Engineer: The target is the XisI protein from an Acidobacteriota bacterium: MDKSLNYREIIKSILSRYLEIDRQSPEEGIEYYLSCDDTNGHYIWGSIGWSKGRRARYVHAHLRIKNEKIWIETDLTEHGLANDLLENGVAKEDIVLAFQEPSMRRFNEFAVA

The starting nanobody, numbered sequentially, is: QVQLQESGGGLVQAGGSLRLSCAASGNTLHVLALGWYRQAPGKEREFVAAILWTGATEYADSVKGRFTISRDNAKNTVYLQMNSLKPEDTAVYYCASPRGKYWGQGTQVTVSS

Co-folded model of the target and the binder:
Amino acid sequence: MDKSLNYREIIKSILSRYLEIDRQSPEEGIEYYLSCDDTNGHYIWGSIGWSKGRRARYVHAHLRIKNEKIWIETDLTEHGLANDLLENGVAKEDIVLAFQEPSMRRFNEFAVA
Amino acid sequence: QVQLQESGGGLVQAGGSLRLSCAASGNTLHVLALGWYRQAPGKEREFVAAILWTGATEYADSVKGRFTISRDNAKNTVYLQMNSLKPEDTAVYYCASPRGKYWGQGTQVTVSS
């Protein structure tokens, strides 16, 4: 499969699908959001608010487009955002597991940078 | 597993129109990109069009302006509206996920002059 689909749009589809699921079972006092910065290549899915007297601030996913690759900075998903990306048309050599220390990245099938 | 079922192929005269459908069933939660590929006898399979969950699209240059891909997310169904058909559009059309993880069995489109 070639690079027929724009990576920015693939990221938005994946994160929008997760956001849609969040909004189907919302917790009172919590706002769920997707923040997209197409100019700087940052895509953040998170939640924020107050639940049962406690402050809630979570980043569930943080993806970047940098040097024509997708950098996974934060991934709290069970399925794995790398798997979502692969399943939706991103080449494995265009994915960086940025949450891993750089010297450890050479031990997986993804890009080191 | 995901199953992809094409329908809507047939015989049509040049200049005519045809609408293909691809129904996705099974565990479709993470299959957010679907597309159409075609293969004419003696030729390599080629990309036609793709669409993401959000509605973002991509087309091969040879079909731009004539073909329109769309989706109904509630039905997990993707459509290909083919207008201004030419004999060179004759092929077996396949619905597929990226990287060929899931393929339909194909539907024949024949355009007579």

Analyst: Every structure and binding outcome here comes from computation, not measurement.

Engineer: Is the effect of L32N with W53N on affinity positive, negative or null?

Analyst: Strongly negative, by prediction. The binder's CDR1 Leu32 rests against target Ile14, Arg17 and Asn88, and its CDR2 Trp53 against Arg17. The variant has no reliable pose. Small polar asparagines probably cover this helical surface poorly, though neither can be blamed alone.

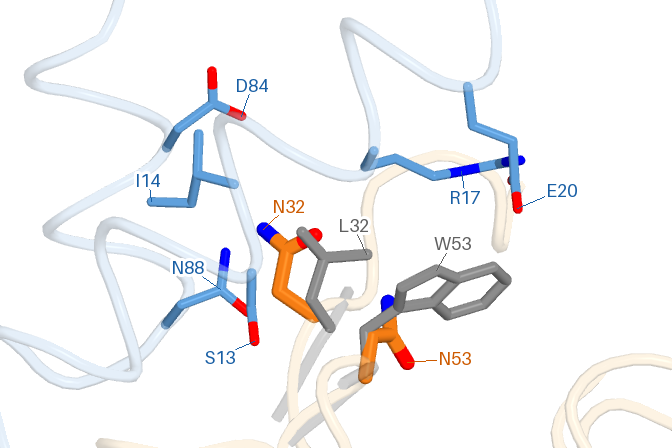
L32N and W53N overlaid on the earlier pose near target Ile14, Arg17 and Asn88, with old side chains gray, new ones orange and target residues blue. The close-ups each come from a single predicted structure, whose polar contacts are dashed; the text follows the consensus of the predictions, so the two can differ.

Engineer: Suppose A56K were present. Would the nanobody become a poorer binder?

Analyst: Yes, a poorer one is predicted. Ala56 in CDR2 touches target Glu9. Lysine could in principle pair with that acid, but no convincing complex emerges, so its length may be the problem.

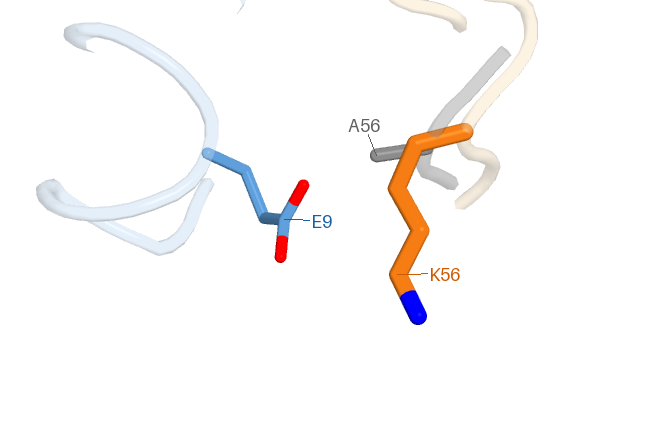
A56K beside target Glu9.

Engineer: Could you say whether A33F with R99Y is favourable?

Analyst: No, it is predicted to be very unfavourable. Ala33 in CDR1 contacts target Asn88 and makes a backbone hydrogen bond with it, while Arg99 in CDR3 bonds to the backbone of target Val90. The pose becomes uncertain. A ring at 33 might crowd Asn88, but the substitutions cannot be separated.

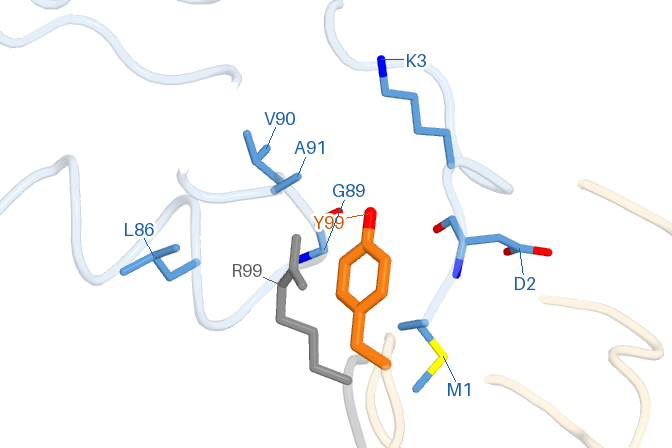
R99Y overlaid on the earlier pose near target Gly89, Val90 and Ala91.

Engineer: Rate P98G: helps, hurts or neutral?

Analyst: It hurts predicted binding badly. CDR3's Pro98 nestles against target Met1, Asn88 and Gly89, whereas the glycine variant cannot be placed reliably. Losing the ring probably removes both contact surface and loop stiffness.

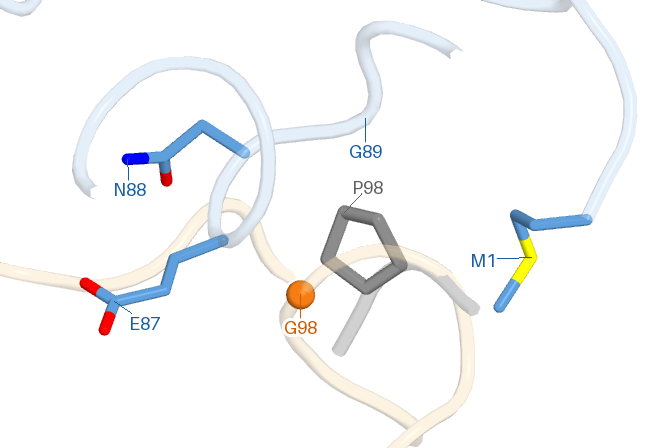
P98G overlaid on the earlier pose near target Met1, Asn88 and Gly89.

Engineer: Does A50V with S97I favour or disfavour binding?

Analyst: It strongly disfavours modelled binding. Ala50 in CDR2 meets target Leu5, and Ser97 in CDR3 only grazes target Met1. With both enlarged, no dependable pose appears. Branched side chains may lack room at one site or both.

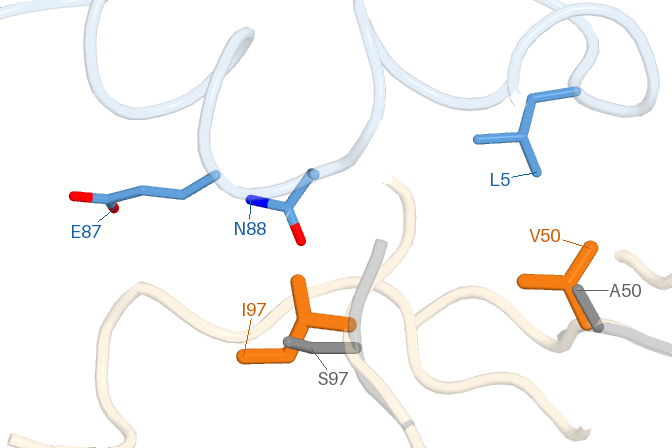
A50V and S97I with target Leu5, Glu87 and Asn88.

Engineer: Is the L29P and R99Y variant worse than the current lead?

Analyst: Yes, it is predicted to be far worse, with no settled pose. CDR1's Leu29 lies against target Arg17 and Ile21, and proline could shorten that reach and distort the loop. Tyrosine also replaces the arginine that bonds to target Val90, so the cause is ambiguous.

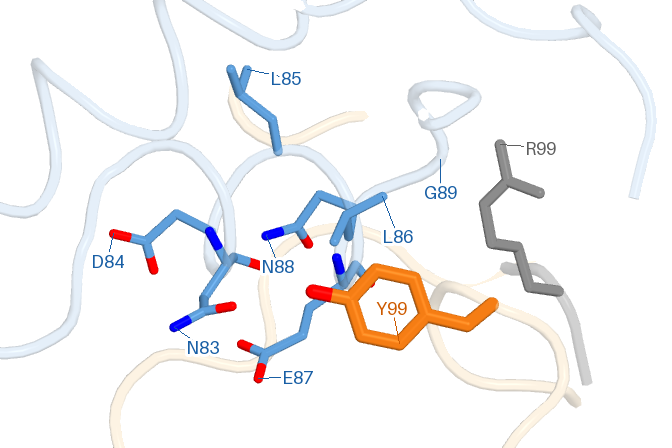
R99Y overlaid on the earlier pose near target Glu87, Asn88 and Gly89.

Engineer: What is the effect of W53D with R99F on affinity?

Analyst: The computed effect is strongly negative. The pair replaces the tryptophan lying on target Arg17 and the arginine bonded to target Val90, leaving no trustworthy pose. Aspartate complements Arg17 in charge but lacks an indole's broad face. This design alone cannot assign the loss.

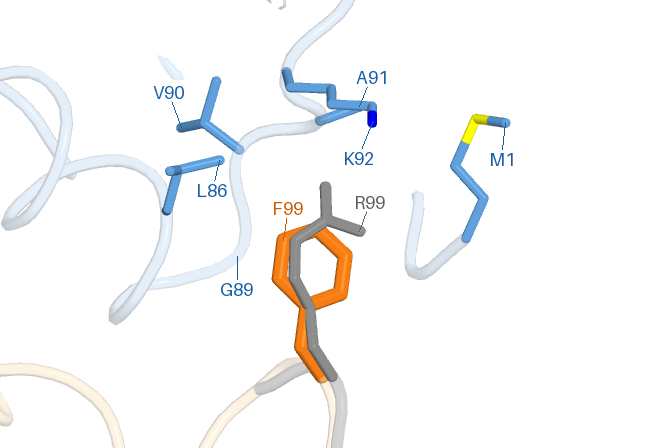
R99F near target Gly89, Val90 and Ala91.

Engineer: Would T54D make it a poorer binder?

Analyst: Yes, a much poorer one in the prediction. Thr54 in CDR2 touches and hydrogen-bonds to target Ser13. Aspartate yields no credible arrangement, perhaps because it brings negative charge close to target Glu9.

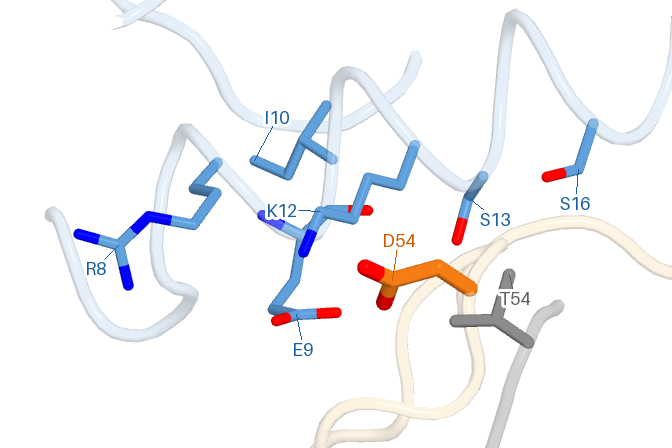
T54D overlaid on the earlier pose near target Glu9, Lys12 and Ser13.

Engineer: Is R99F on its own a favourable change?

Analyst: Yes, it is predicted to be favourable, and this design becomes the current lead. Arginine's hydrogen bond to target Val90 goes, but Phe99 lies against target Asp2, Gly89, Val90 and Ala91, with a backbone hydrogen bond to Asp2. Framework Glu58 loses touch with target Ser4. A flat ring seems to suit this largely nonpolar loop better than a flexible, charged chain. It also points to W53D as the likely liability in the earlier pair.

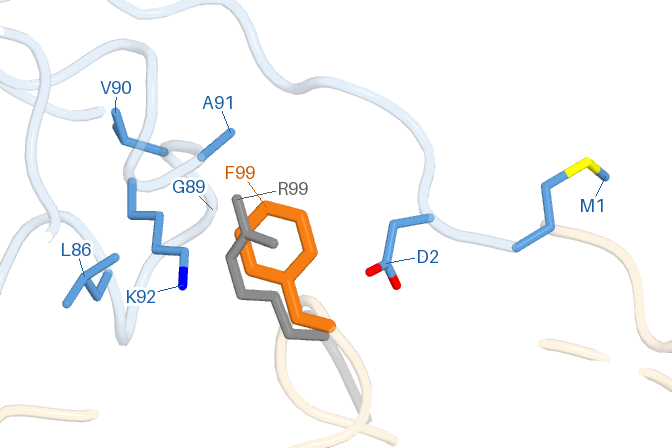
R99F with target Asp2, Gly89, Val90 and Ala91.

Engineer: Does L32P with F99A help, hurt or make no difference?

Analyst: It hurts greatly in the model, and no pose is convincing. Alanine removes the ring from the target's Gly89 to Ala91 stretch. Proline, which has no backbone NH, could disturb Leu32's backbone bond with target Asn88. Either might be responsible.

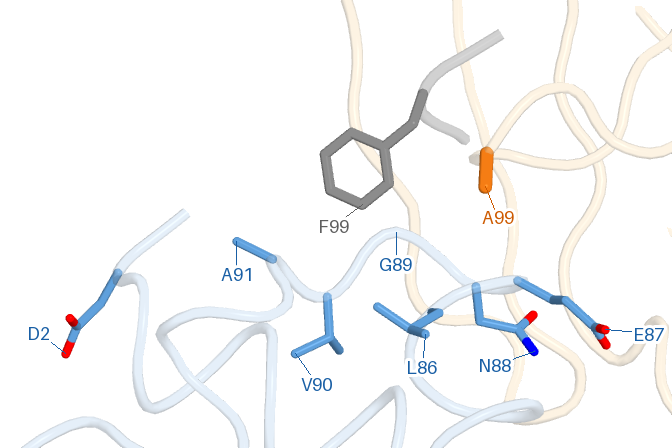
F99A near target Gly89, Val90 and Ala91.

Engineer: Comment on whether F99L favours or disfavours binding.

Analyst: It heavily disfavours predicted binding. Phenylalanine's contacts with target Asp2 and Gly89 to Ala91 give way to an uncertain pose. Leucine is hydrophobic too, so the ring's size and flatness probably matter.

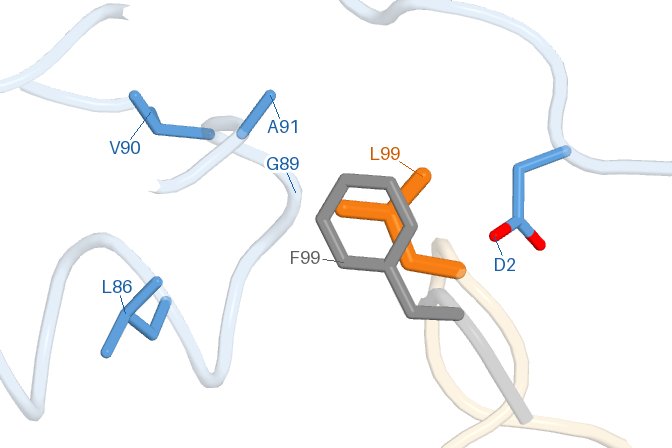
F99L overlaid on the earlier pose near target Asp2, Gly89, Val90 and Ala91.

Engineer: Is the H30K and F99V variant worse than the current lead?

Analyst: Yes, far worse by prediction, with no reliable placement. His30 in CDR1 touches target His79, hydrogen-bonds to Asp84 and makes a backbone bond with Asn88. Lysine may not reproduce that geometry, but valine also removes the ring at 99, which could be enough.

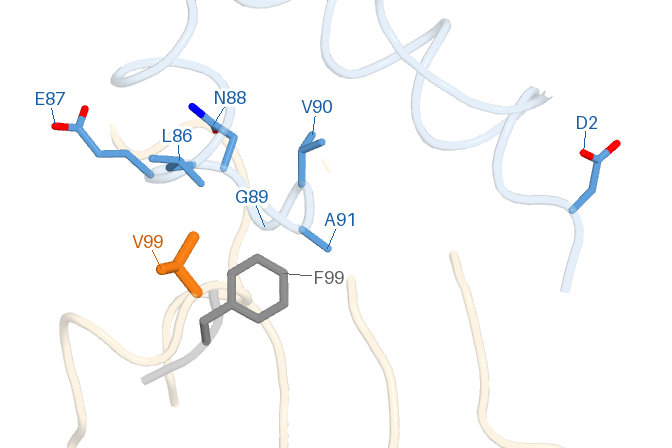
F99V near target Gly89, Val90 and Ala91.

Engineer: Is the effect of L32F with A50V positive, negative or null?

Analyst: Sharply negative for computed affinity. Both enlarge side chains already in contact, Leu32 with target Ile14, Arg17 and Asn88, and Ala50 with target Leu5. The complex is no longer well defined. Crowding is plausible, though neither substitution is tested alone.

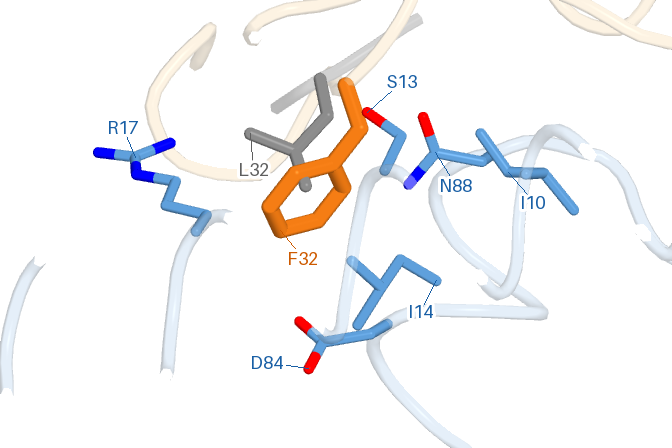
L32F near target Ile14, Arg17 and Asn88.

Engineer: Suppose L29F and T54I were present. Would it be a poorer binder?

Analyst: No, a better one is predicted, and both substitutions join R99F in the current lead. Leu29 only skims target Arg17 and Ile21 in the previous lead, whereas Phe29 sits against both and reaches Tyr18. Ile54 gives up threonine's hydroxyl but keeps contact and a backbone hydrogen bond with target Ser13, adding Glu9 and Lys12. Elsewhere, binder Leu32 picks up Ser13 as Leu52 loses it, and Glu58 regains Ser4. Fuller coverage of the helix probably explains the gain, though the credit cannot be divided.

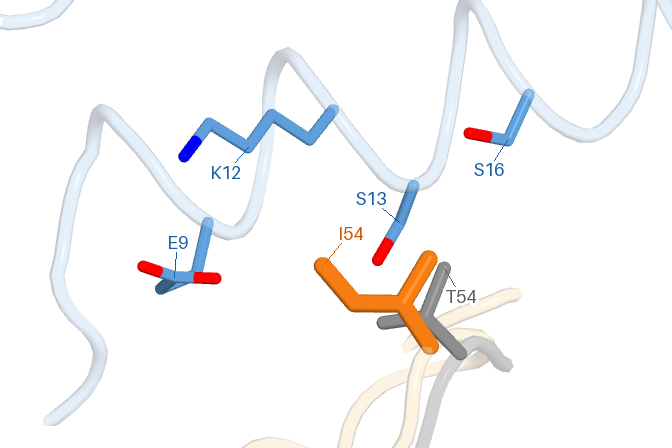
T54I with target Glu9, Lys12 and Ser13.

Engineer: Is I54V a favourable change?

Analyst: It is predicted to be about neutral, so the current lead keeps isoleucine. Valine retains target Lys12 and Ser13, including the backbone bond, but no longer reaches Glu9. That extra contact appears to add little.

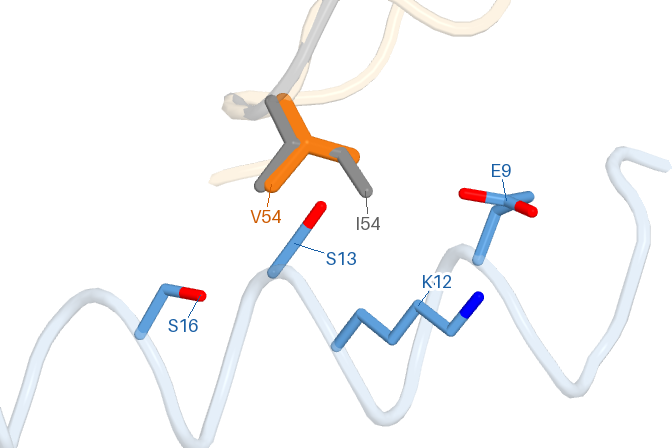
I54V with target Glu9, Lys12 and Ser13.

Engineer: Rate P98V with F99P: helps, hurts or neutral?

Analyst: It hurts modelled binding. Val98 keeps target Met1 but loses Asn88 and Gly89, while Pro99 touches only Gly89, giving up Val90 and Ala91. Binder Ala33 also loses its packing with Asn88, Glu58 leaves Ser4, and Lys101's salt bridge to target Glu87 disappears. Shifting the proline and removing the aromatic ring seem to loosen CDR3's hold.

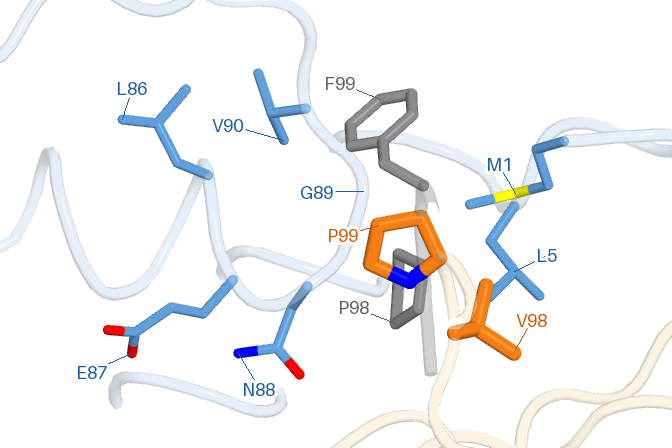
P98V and F99P with target Met1, Asn88, Gly89 and Val90.

Engineer: Which design is best overall?

Analyst: The one carrying L29F, T54I and R99F. It is predicted to bind far better than the start, with moderate confidence in its interface: QVQLQESGGGLVQAGGSLRLSCAASGNTFHVLALGWYRQAPGKEREFVAAILWIGATEYADSVKGRFTISRDNAKNTVYLQMNSLKPEDTAVYYCASPFGKYWGQGTQVTVSS

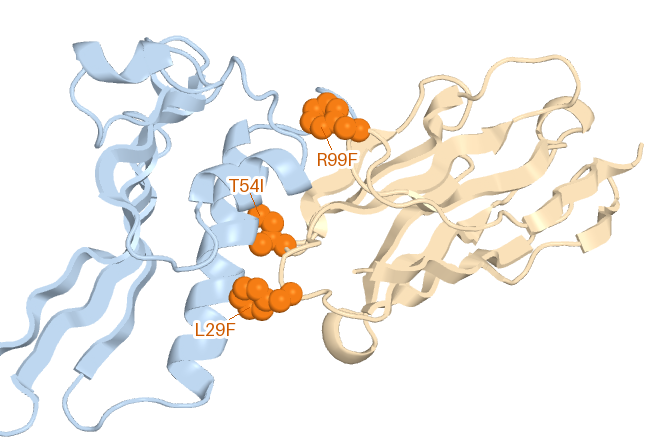
The whole final complex, with the target pale blue, the binder pale orange and side chains that differ from the start as orange spheres.

Engineer: What does this target want from a binder?

Analyst: The predictions favour nonpolar coverage of the target helix from Glu9 to Ile21 and of the loop from Gly89 to Ala91. On the loop, the clearest preferences are phenylalanine at binder position 99 and proline at 98. Along the helix, the best design uses aromatic Phe29 and Trp53, aliphatic Leu32 and Leu52, and isoleucine at 54, where valine does about as well.

Polar contacts complete the modelled interface. Binder His30 bonds to target Asp84, Trp53 to Glu20, Tyr37 to the Met1 backbone and Lys101 to Glu87, while positions 30, 32 and 33 make backbone bonds with Asn88.

The predictions argue against aspartate at 54, lysine at 56, glycine at 98 and leucine at 99. Less certainly, because the evidence comes from paired substitutions, they favour keeping the alanines at 33 and 50, leaving Leu32 unchanged, and avoiding small polar replacements for Trp53.